The binder covers a patch of short helices, loops and a strand edge on TusB, a sulfurtransferase complex subunit from Gammaproteobacteria. This surface is rich in alanine and glycine, with larger hydrophobic and charged residues among them.

Target sequence: MNSQRNRESCLHLLAAAGGEARQACLANCRAGDTLLLLDTGVIQLPGAEGALAGADADRVCFLAADLRAHGLESVAAGAGFEVVDDTEFPELLRRHPHCVTWT

Starting antibody Fv: VH: EVQLVESGGGLVQPGRSLRLSCAASGFNIRSVGVHWVRQAPGKGLEWVSGIAAGSDRTDYADSVKGRFTISRDNAKNSLYLQMNSLRAEDTALYYCAKYEIDPDDDFKLKVYWGQGTLVTVSS VL: DIQMTQSPSSLSASVGDRVTITCRASQSVGDALNWFQHKPGKAPKLLIYGASSLASGVPSRFSGSGSGTDFTLTISSLQPEDFATYYCQQYSNGGTRTFGQGTKLEIK

Co-folded model of the target and the binder:
């Protein structure tokens, strides 16, 4: 019933490029949440306009180091996707009471 | 077909307000970074404001902070710029723009622009 | 905001010439730098992103180089359609962007 309050937000760490993990992650995103794509999850960037458009999270972002490892950092930043570096990651963890990793 | 159509420009007195709209078609406005860029008569391009893709993070040029507010209405697939406390130096042609990763050209970056809407701030 | 200073403010060149335009940032922007072309009566066009990456649909005579604070746009063989004003733009702060003041290229 009262399963959602903004102060009970979740940080979703999506490390999978597709499949059941991706589907479950997107289905569990709620207002107030942050979705961070990392590891191989960042390769979804070319399809992000369609694939991630329906995520209910307030914030969708990509880890800079993992984008760089896949050669995607310049195009992601240039296209206006939110890119976060390693110094910002601990702040994301502190902002959200819950953190779930989807693999 | 990607299209961006600006509207809401016009003649307005200093100190007044004006709201610009940018209607998007052919793409989902929530999924891309979108921006307002202006060019004053005889001057260069000036970035005004932007909203990140998939996020509510907004950013503003120093020249407009506190006076302008960018917003997005996902249901109407539209971008807005609320311009308060207008000054003569805000006189410009205002463009909305969006970036695209082009799957047909090796995922290179491309930018789409509207035609612009003219704002004139004058007594 | 980060200041972007272009040089020269204007230049004239002949068809076939190699043209270079420079841009200097007031602080390091890494490689987060775009180059735009703007012709009278038309919308601006992205030429280069990430300092050196060619944007979609842009002829290969355009190239970019540099990192940190100093950047160069090169047109290897100037064509009549390259008459325009050119702008650099930084995007290193994630959200804010800043254009240079522009360089007007005139064809002799």
């Amino acid at each position: 019933m009262n399963s959602q309050r903004n102060r009970e937000s979740c940080l979703h760490l999506l490390a999978a490029a597709g499949g059941e993990a991706r589907q479950a992650c997107l289905a569990n995103c709620r207002a107030g949440d942050t979705l961070l794509l990392l590891d191989t999850g960042v390769i979804q960037l070319p399809g992000a306009e369609g694939a991630l458009a329906g995520a209910d999270a307030d914030r969708v972002c990509f880890l800079a180091a993992d984008l760089r490892a896949h050669g995607l950092e310049s195009v992601a930043a240039g296209a206006g996707f939110e890119v976060v570096d390693d110094t910002e990651f601990p702040e994301l963890l502190r902002r959200h009471p819950h953190c779930v990793t989807w693999t | 077909e990607v299209q961006l159509v600006e509207s809401g420009g016009g003649l307005v007195q200093p100190g007044r307000s004006l709201r610009l709209s940018c209607a998007a078609s052919g793409f989902n406005i929530r999924s891309v970074g979108v921006h307002w860029v202006r060019q004053a008569p005889g001057k260069g391009l000036e970035w005004v404001s932007g909203i990140a893709a998939g996020s509510d993070r907004t950013d503003y040029a120093d020249s407009v902070k506190g006076r302008f507010t960018i917003s997005r209405d996902n249901a109407k697939n539209s971008l807005y710029l609320q311009m308060n406390s207008l000054r003569a130096e805000d006189t410009a042609l205002y463009y909305c723009a969006k970036y695209e990763i082009d799957p047909d050209d090796d995922f290179k970056l491309k930018v789409y622009w509207g035609q612009g809407t003219l704002v004139t701030v004058s007594s | 905001d980060i200041q972007m200073t272009q040089s020269p403010s204007s230049l004239s060149a002949s068809v076939g010439d190699r043209v270079t335009i420079t841009c200097r940032a007031s602080q390091s922007v890494g490689d987060a730098l775009n180059w735009f072309q703007h012709k009278p009566g038309k919308a601006p066009k992205l030429l280069i992103y990430g300092a050196s990456s060619l944007a979609s649909g842009v002829p290969s005579r355009f190239s970019g180089s540099g990192s940190g604070t100093d950047f160069t746009l090169t047109i290897s063989s100037l064509q009549p359609e390259d008459f325009a004003t050119y702008y650099c733009q930084q995007y290193s702060n994630g959200g804010t962007r800043t254009f240079g003041q522009g360089t007007k290229l005139e064809i002799k």

All structures and binding effects described here are inferred by computation, not observed in experiments. Binder residues carry the label HC (heavy chain) or LC (light chain), and unlabelled residues belong to the target. Numbering is sequential along each chain. Each design is made from, and compared with, the best so far, called the parent sequence.

The first design carries LC N93L, replacing a CDR-L3 asparagine that has no lasting contact with the target. Predicted affinity is essentially unchanged, and the mutation is not kept. The leucine finds no steady partner either, which probably explains the indifference.

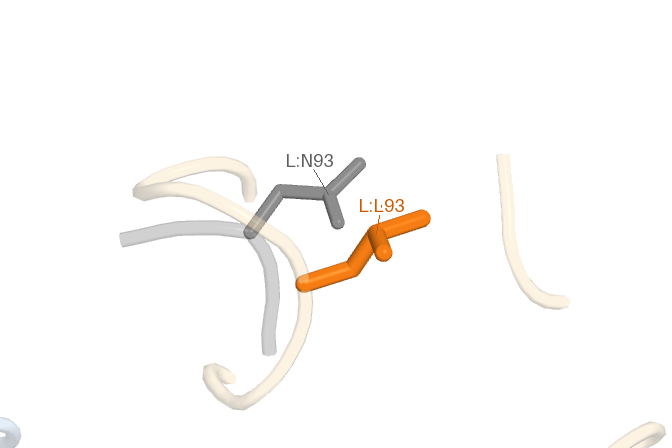
LC N93L is shown with the old side chain gray and the new one orange; target residues, blue in close-ups, are too distant to be drawn here. Only one of the repeated predictions is pictured each time, with dashes for its possible hydrogen bonds; the text counts only contacts that most of the models share.

The next design pairs HC N28Y with LC Y91A. HC Asn28 only grazes Ala53, whereas LC Tyr91 lies against Ala77 and Gly78. The design ranks worse and is set aside. HC Tyr28 remains peripheral, LC Ala91 loses touch with the target, and HC Arg57 gives up its salt bridge to Glu82. Removing the ring that covers those small helix residues is the likelier cause.

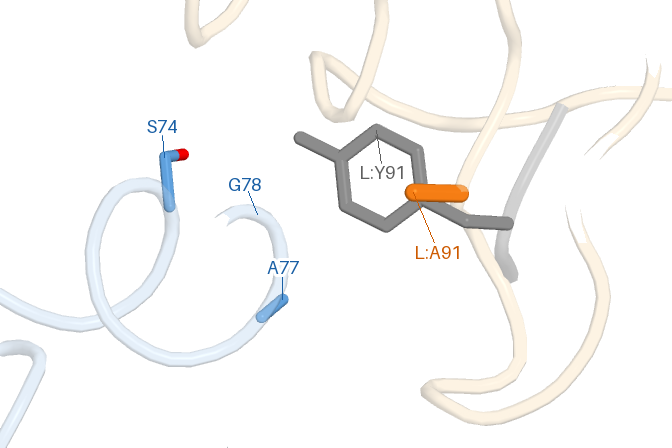
LC Y91A is shown beside Ser74, Ala77 and Gly78.

Now consider HC I101L with LC A32F. HC Ile101, in CDR-H3, contacts Leu45, Val75 and Ala79, while LC Ala32, in CDR-L1, has no steady partner. Predicted affinity rises, and this becomes the parent sequence. HC Leu101 keeps Leu45 and Ala79 and hydrogen-bonds through its backbone to Glu49, and LC Phe32 reaches Glu73 and Ser74. The added coverage may outweigh losses elsewhere, including the backbone bond from HC Gly33 to Ala79, but neither mutation can be credited alone.

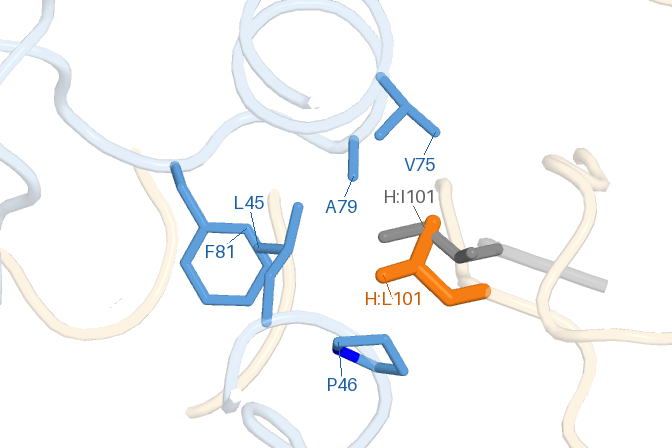
HC I101L is shown among Leu45, Pro46, Val75, Ala79 and Phe81.

HC S31R and HC L109R replace a CDR-H1 serine touching Glu49 and a CDR-H3 leucine resting on Gly78 and Ala79. The result is a far poorer predicted binder. HC Arg31 adds contact with Ala53 and HC Arg109 keeps the leucine's neighbours, but hydrogen bonds from HC Leu101 to Glu49 and LC Tyr91 to Ser74 disappear. Holding a charge against nonpolar Gly78 and Ala79 is plausibly costly.

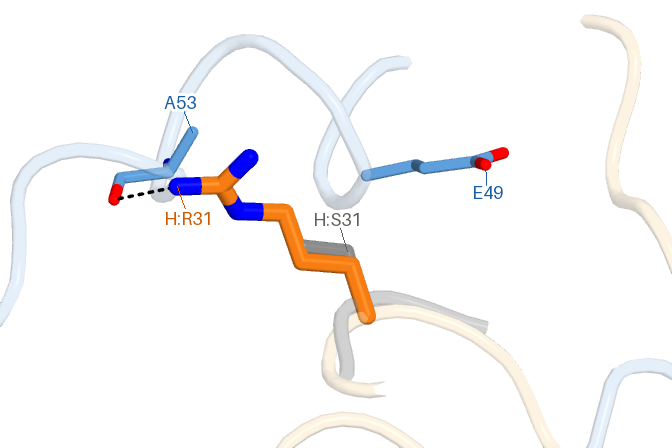
HC S31R is shown with Glu49 and Ala53.

Another design combines HC L101Y and LC Y91H. HC Leu101 meets Leu45, Ala79 and Glu49, while LC Tyr91 covers Ser74, Ala77 and Gly78 and hydrogen-bonds to the Ser74 backbone. Predicted affinity falls. HC Tyr101 adds Pro46 and Val75 but loses the Glu49 bond, and LC His91 loses the Ser74 bond. The wider contact apparently fails to repay these losses.

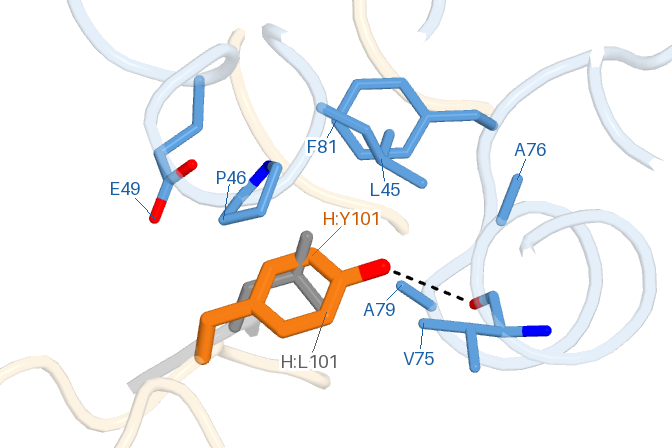
HC L101Y is shown with nearby residues including Leu45, Pro46, Glu49, Val75 and Ala79.

HC A53Q and LC R97H both alter residues that engage the target's main chain. HC Ala53, in CDR-H2, pairs backbones with Gly80 and touches Phe81, and LC Arg97 hydrogen-bonds to the backbone of Ala77 and Gly78. This design ranks far worse. HC Gln53 keeps the alanine's contacts, but LC His97 holds none, and the HC Leu101 bond to Glu49 goes. Histidine is probably too short to reach the carbonyls at the helix end.

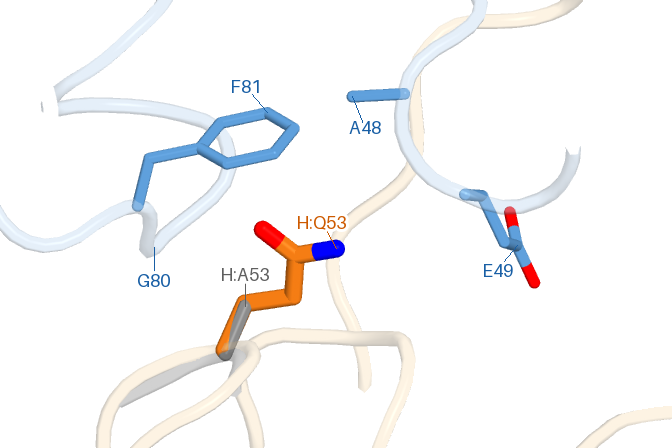
HC A53Q is shown near Ala48, Glu49, Gly80 and Phe81.

HC A53E changes only that alanine beside Gly80 and Phe81. Predicted affinity decreases. The contacts persist and so do not explain the result, though extra bulk or repulsion from nearby Glu49 could.

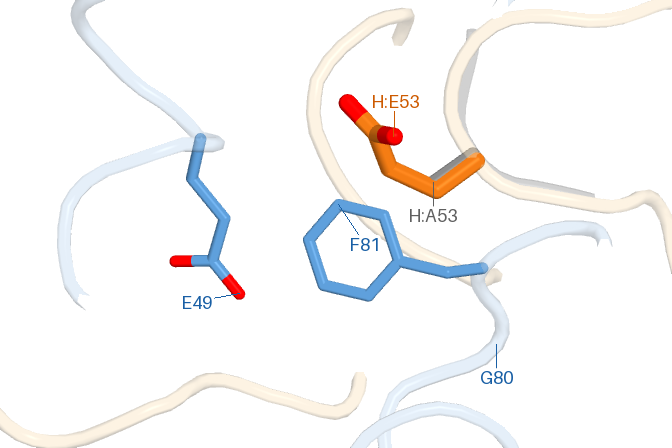
HC A53E is shown next to Glu49, Gly80 and Phe81.

One position along, HC G54L replaces a glycine whose backbone hydrogen-bonds with that of Val60. The design is a better predicted binder and becomes the parent sequence. HC Leu54 preserves the bond and lays its side chain against Leu52 and Val60. Burying this hydrophobic patch likely accounts for the gain, even though HC Leu101 loses its Glu49 bond.

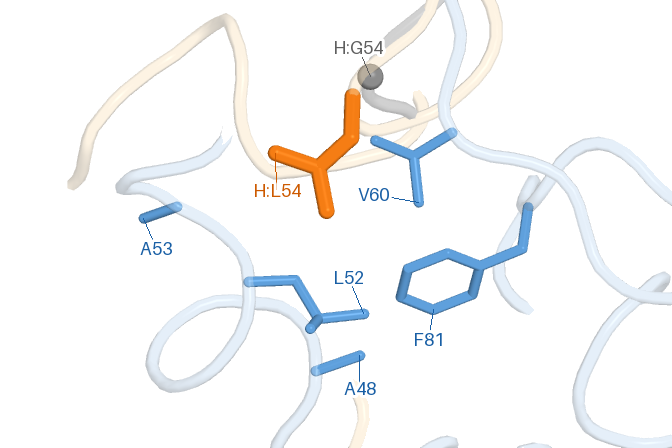
HC G54L is shown with Ala48, Leu52, Ala53, Val60 and Phe81.

Back in CDR-H1, HC S31L replaces the serine that touches Glu49. The ranking hardly moves, so the parent sequence stands. The leucine reaches Ala53 as well as Glu49, but HC Val32 loses Glu49, suggesting an even trade.

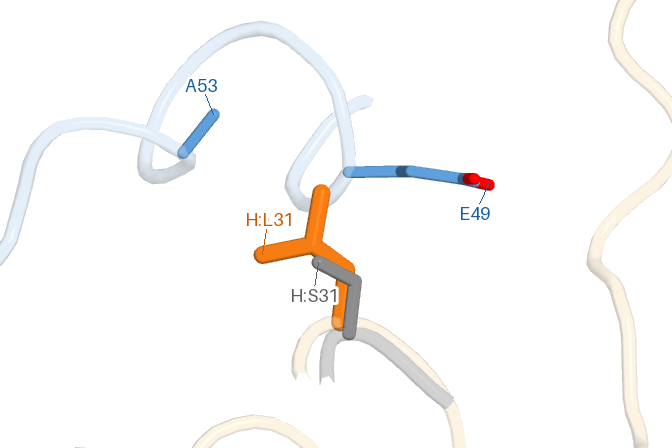
HC S31L is shown beside Glu49 and Ala53.

HC S31L then appears with HC R57K, changing both the serine at Glu49 and the CDR-H2 arginine salt-bridged to Glu82. Predicted affinity stays level, and neither is kept. HC Leu31 again adds Ala53, while HC Lys57 touches Glu82 without the bridge. That ion pair seems to contribute little.

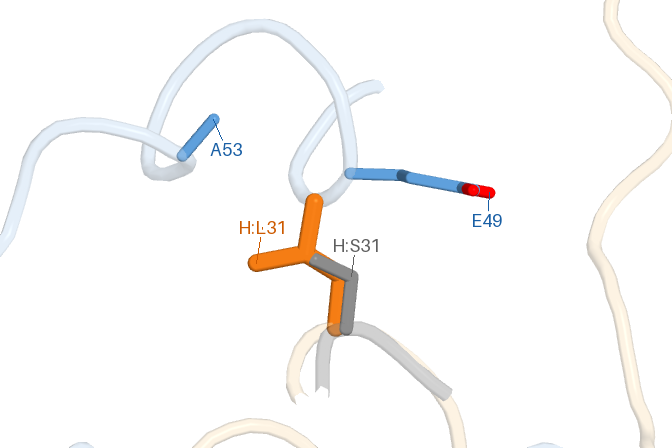
HC S31L, from the design with HC R57K, is shown with Glu49 and Ala53.

Pairing HC S31L with LC N93L alters the same serine at Glu49 and the unengaged CDR-L3 asparagine. The design ranks about the same as the parent sequence, which remains in place. HC Leu31 touches Glu49 and Ala53, and LC Leu93 now reaches Val83. These added contacts may bury too little surface to matter.

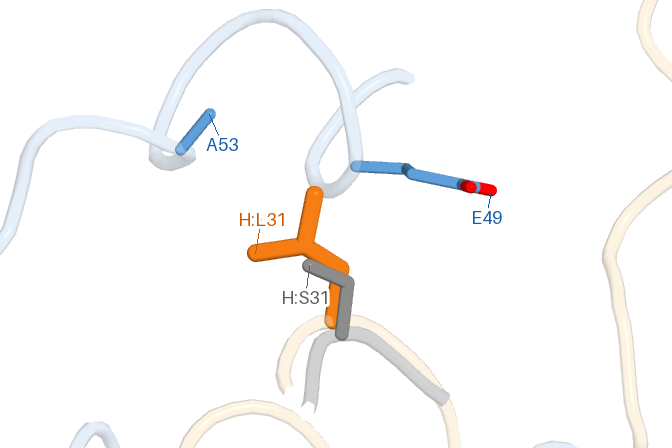
HC S31L, from the design with LC N93L, is shown with Glu49 and Ala53.

HC A53M puts a long nonpolar side chain in place of the alanine at Gly80 and Phe81. It is inferior by the score. Methionine retains both partners, but HC Val32 loses Glu49 and HC Leu101 loses Leu45. Since glutamate also ranks worse here, size is a likelier common problem than charge.

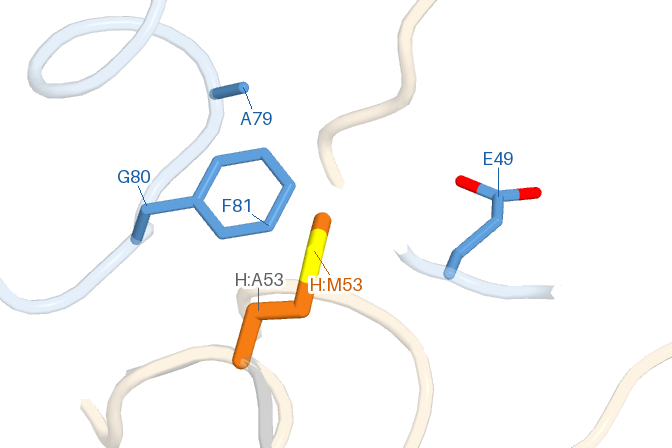
HC A53M is shown among Glu49, Ala79, Gly80 and Phe81.

Next come HC G33S and HC D56P. HC Gly33 merely brushes Ala79 and Gly80, while HC Asp56 shares a backbone hydrogen bond with Asp58, with their negative charges close together. Predicted affinity increases, and both mutations enter the parent sequence. HC Ser33 settles against Gly80, HC Pro56 against Arg59, and HC Leu101 gains Val75. Relief of repulsion, a stiffer loop and a closer fit may each contribute, but their shares cannot be separated.

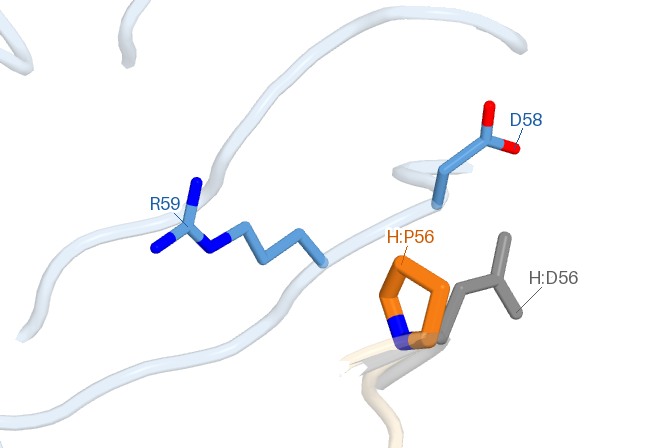
HC D56P is shown with Asp58 and Arg59.

HC S55M with HC L101V replaces a serine hydrogen-bonded to Glu82 and a leucine that touches Val75 and Ala79 and, in this parent sequence, bonds to Glu49 again. The design ranks worse. HC Met55 spreads over Arg59, Val60 and Glu82, and HC Val101 meets Leu45, Val75 and Phe81. Both hydrogen bonds vanish, however, and HC Ser31 and HC Val32 also release Glu49, which may outweigh new bonds elsewhere.

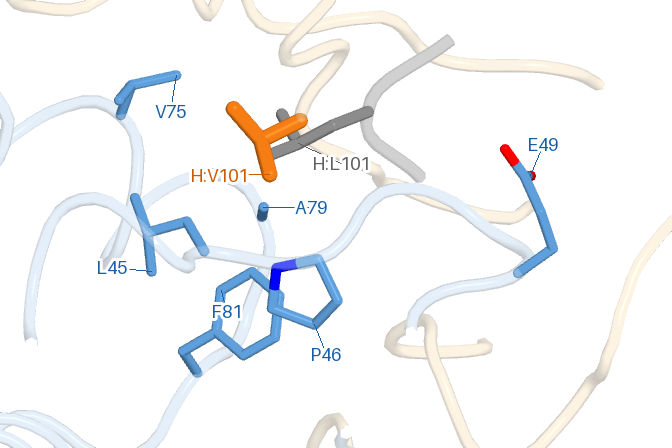
HC L101V is shown with Leu45, Pro46, Glu49, Val75, Ala79 and Phe81.

HC S31R now appears alone, where the serine touches Glu49 and bonds to its backbone. Predicted affinity is little changed, and the serine stays. The arginine contacts Glu49 and Ala53 without that bond. Its neutrality points to HC L109R as the cause of the earlier large drop, although the parent sequence differs.

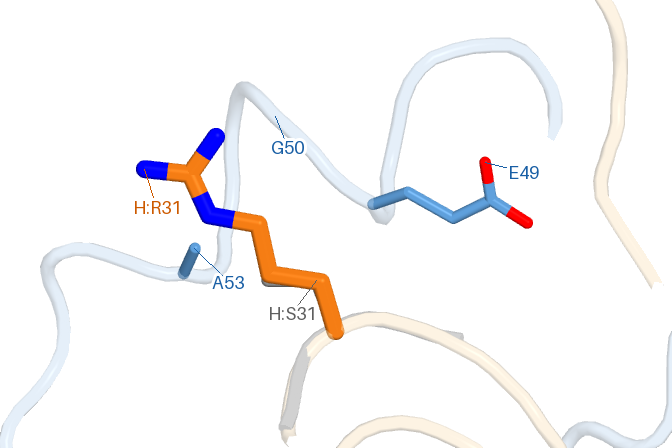
HC S31R is shown near Glu49, Gly50 and Ala53.

HC R57K and HC L109I are both conservative mutations. HC Arg57 currently touches Glu82 and forms a salt bridge with Glu88, and HC Leu109 covers Gly78 and Ala79. The design is about equal by the score and is not adopted. HC Lys57 keeps only Glu82, while HC Ile109 retains both partners and takes over Val75 from HC Leu101. Similar nonpolar coverage probably explains the tolerance.

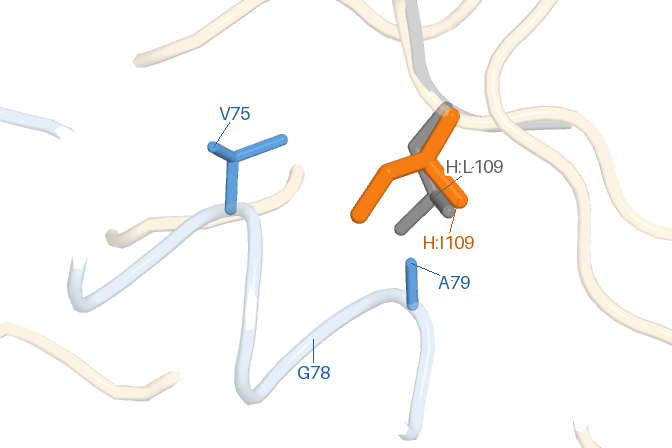
HC L109I is shown against Val75, Gly78 and Ala79.

HC S55V and LC Y91K replace the serine bonded to Glu82 and the tyrosine that bonds to Ser74 while covering Ala77 and Gly78. Predicted affinity falls sharply. HC Val55 contacts Asp58 and Arg59 instead, LC Lys91 retains only Ala77, and HC Pro56 loses Arg59. Losing both hydroxyl groups and the flat ring is a plausible cause, though neither mutation is isolated.

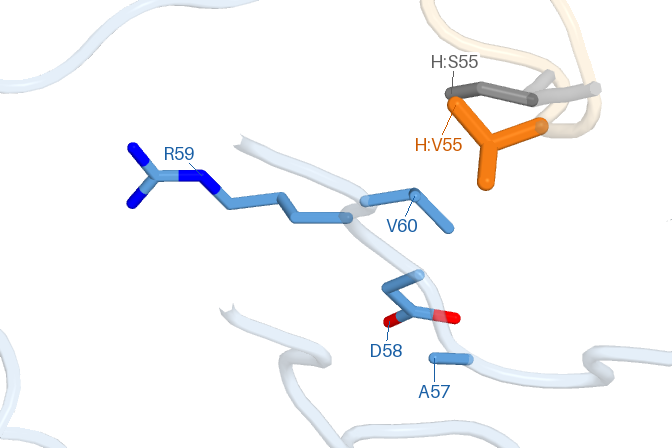
HC S55V is shown near Ala57, Asp58, Arg59 and Val60, with the old binder laid onto the new pose.

The best design overall carries HC G33S, HC G54L, HC D56P, HC I101L and LC A32F. It is a far better predicted binder than the starting Fv, and its interface is modelled with confidence.

Final sequence: VH: EVQLVESGGGLVQPGRSLRLSCAASGFNIRSVSVHWVRQAPGKGLEWVSGIAALSPRTDYADSVKGRFTISRDNAKNSLYLQMNSLRAEDTALYYCAKYELDPDDDFKLKVYWGQGTLVTVSS VL: DIQMTQSPSSLSASVGDRVTITCRASQSVGDFLNWFQHKPGKAPKLLIYGASSLASGVPSRFSGSGSGTDFTLTISSLQPEDFATYYCQQYSNGGTRTFGQGTKLEIK

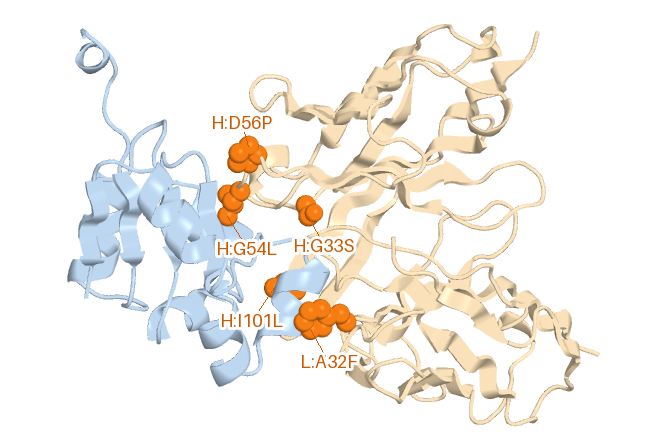
The whole final complex is shown with the target pale blue, the binder pale orange and the side chains that differ from the start as orange spheres.

Against this target, the predictions favor nonpolar and aromatic cover over the helix from Glu73 to Ala79: leucine at HC 101 together with phenylalanine at LC 32, leucine or isoleucine at HC 109, and tyrosine at LC 91, with LC Arg97 bonding to the helix end. In CDR-H2 they favor a small alanine at HC 53, leucine at HC 54 against Leu52 and Val60, and serine at HC 55 for Glu82. Proline is preferred to aspartate at HC 56, at least alongside serine at HC 33. HC 31, HC 57 and LC 93 accept the substitutions tried without gain. The predictions disfavor larger side chains at HC 53 and, on the less direct evidence of paired mutations, a charge at HC 109 or the loss of HC Ser55, LC Tyr91 or LC Arg97.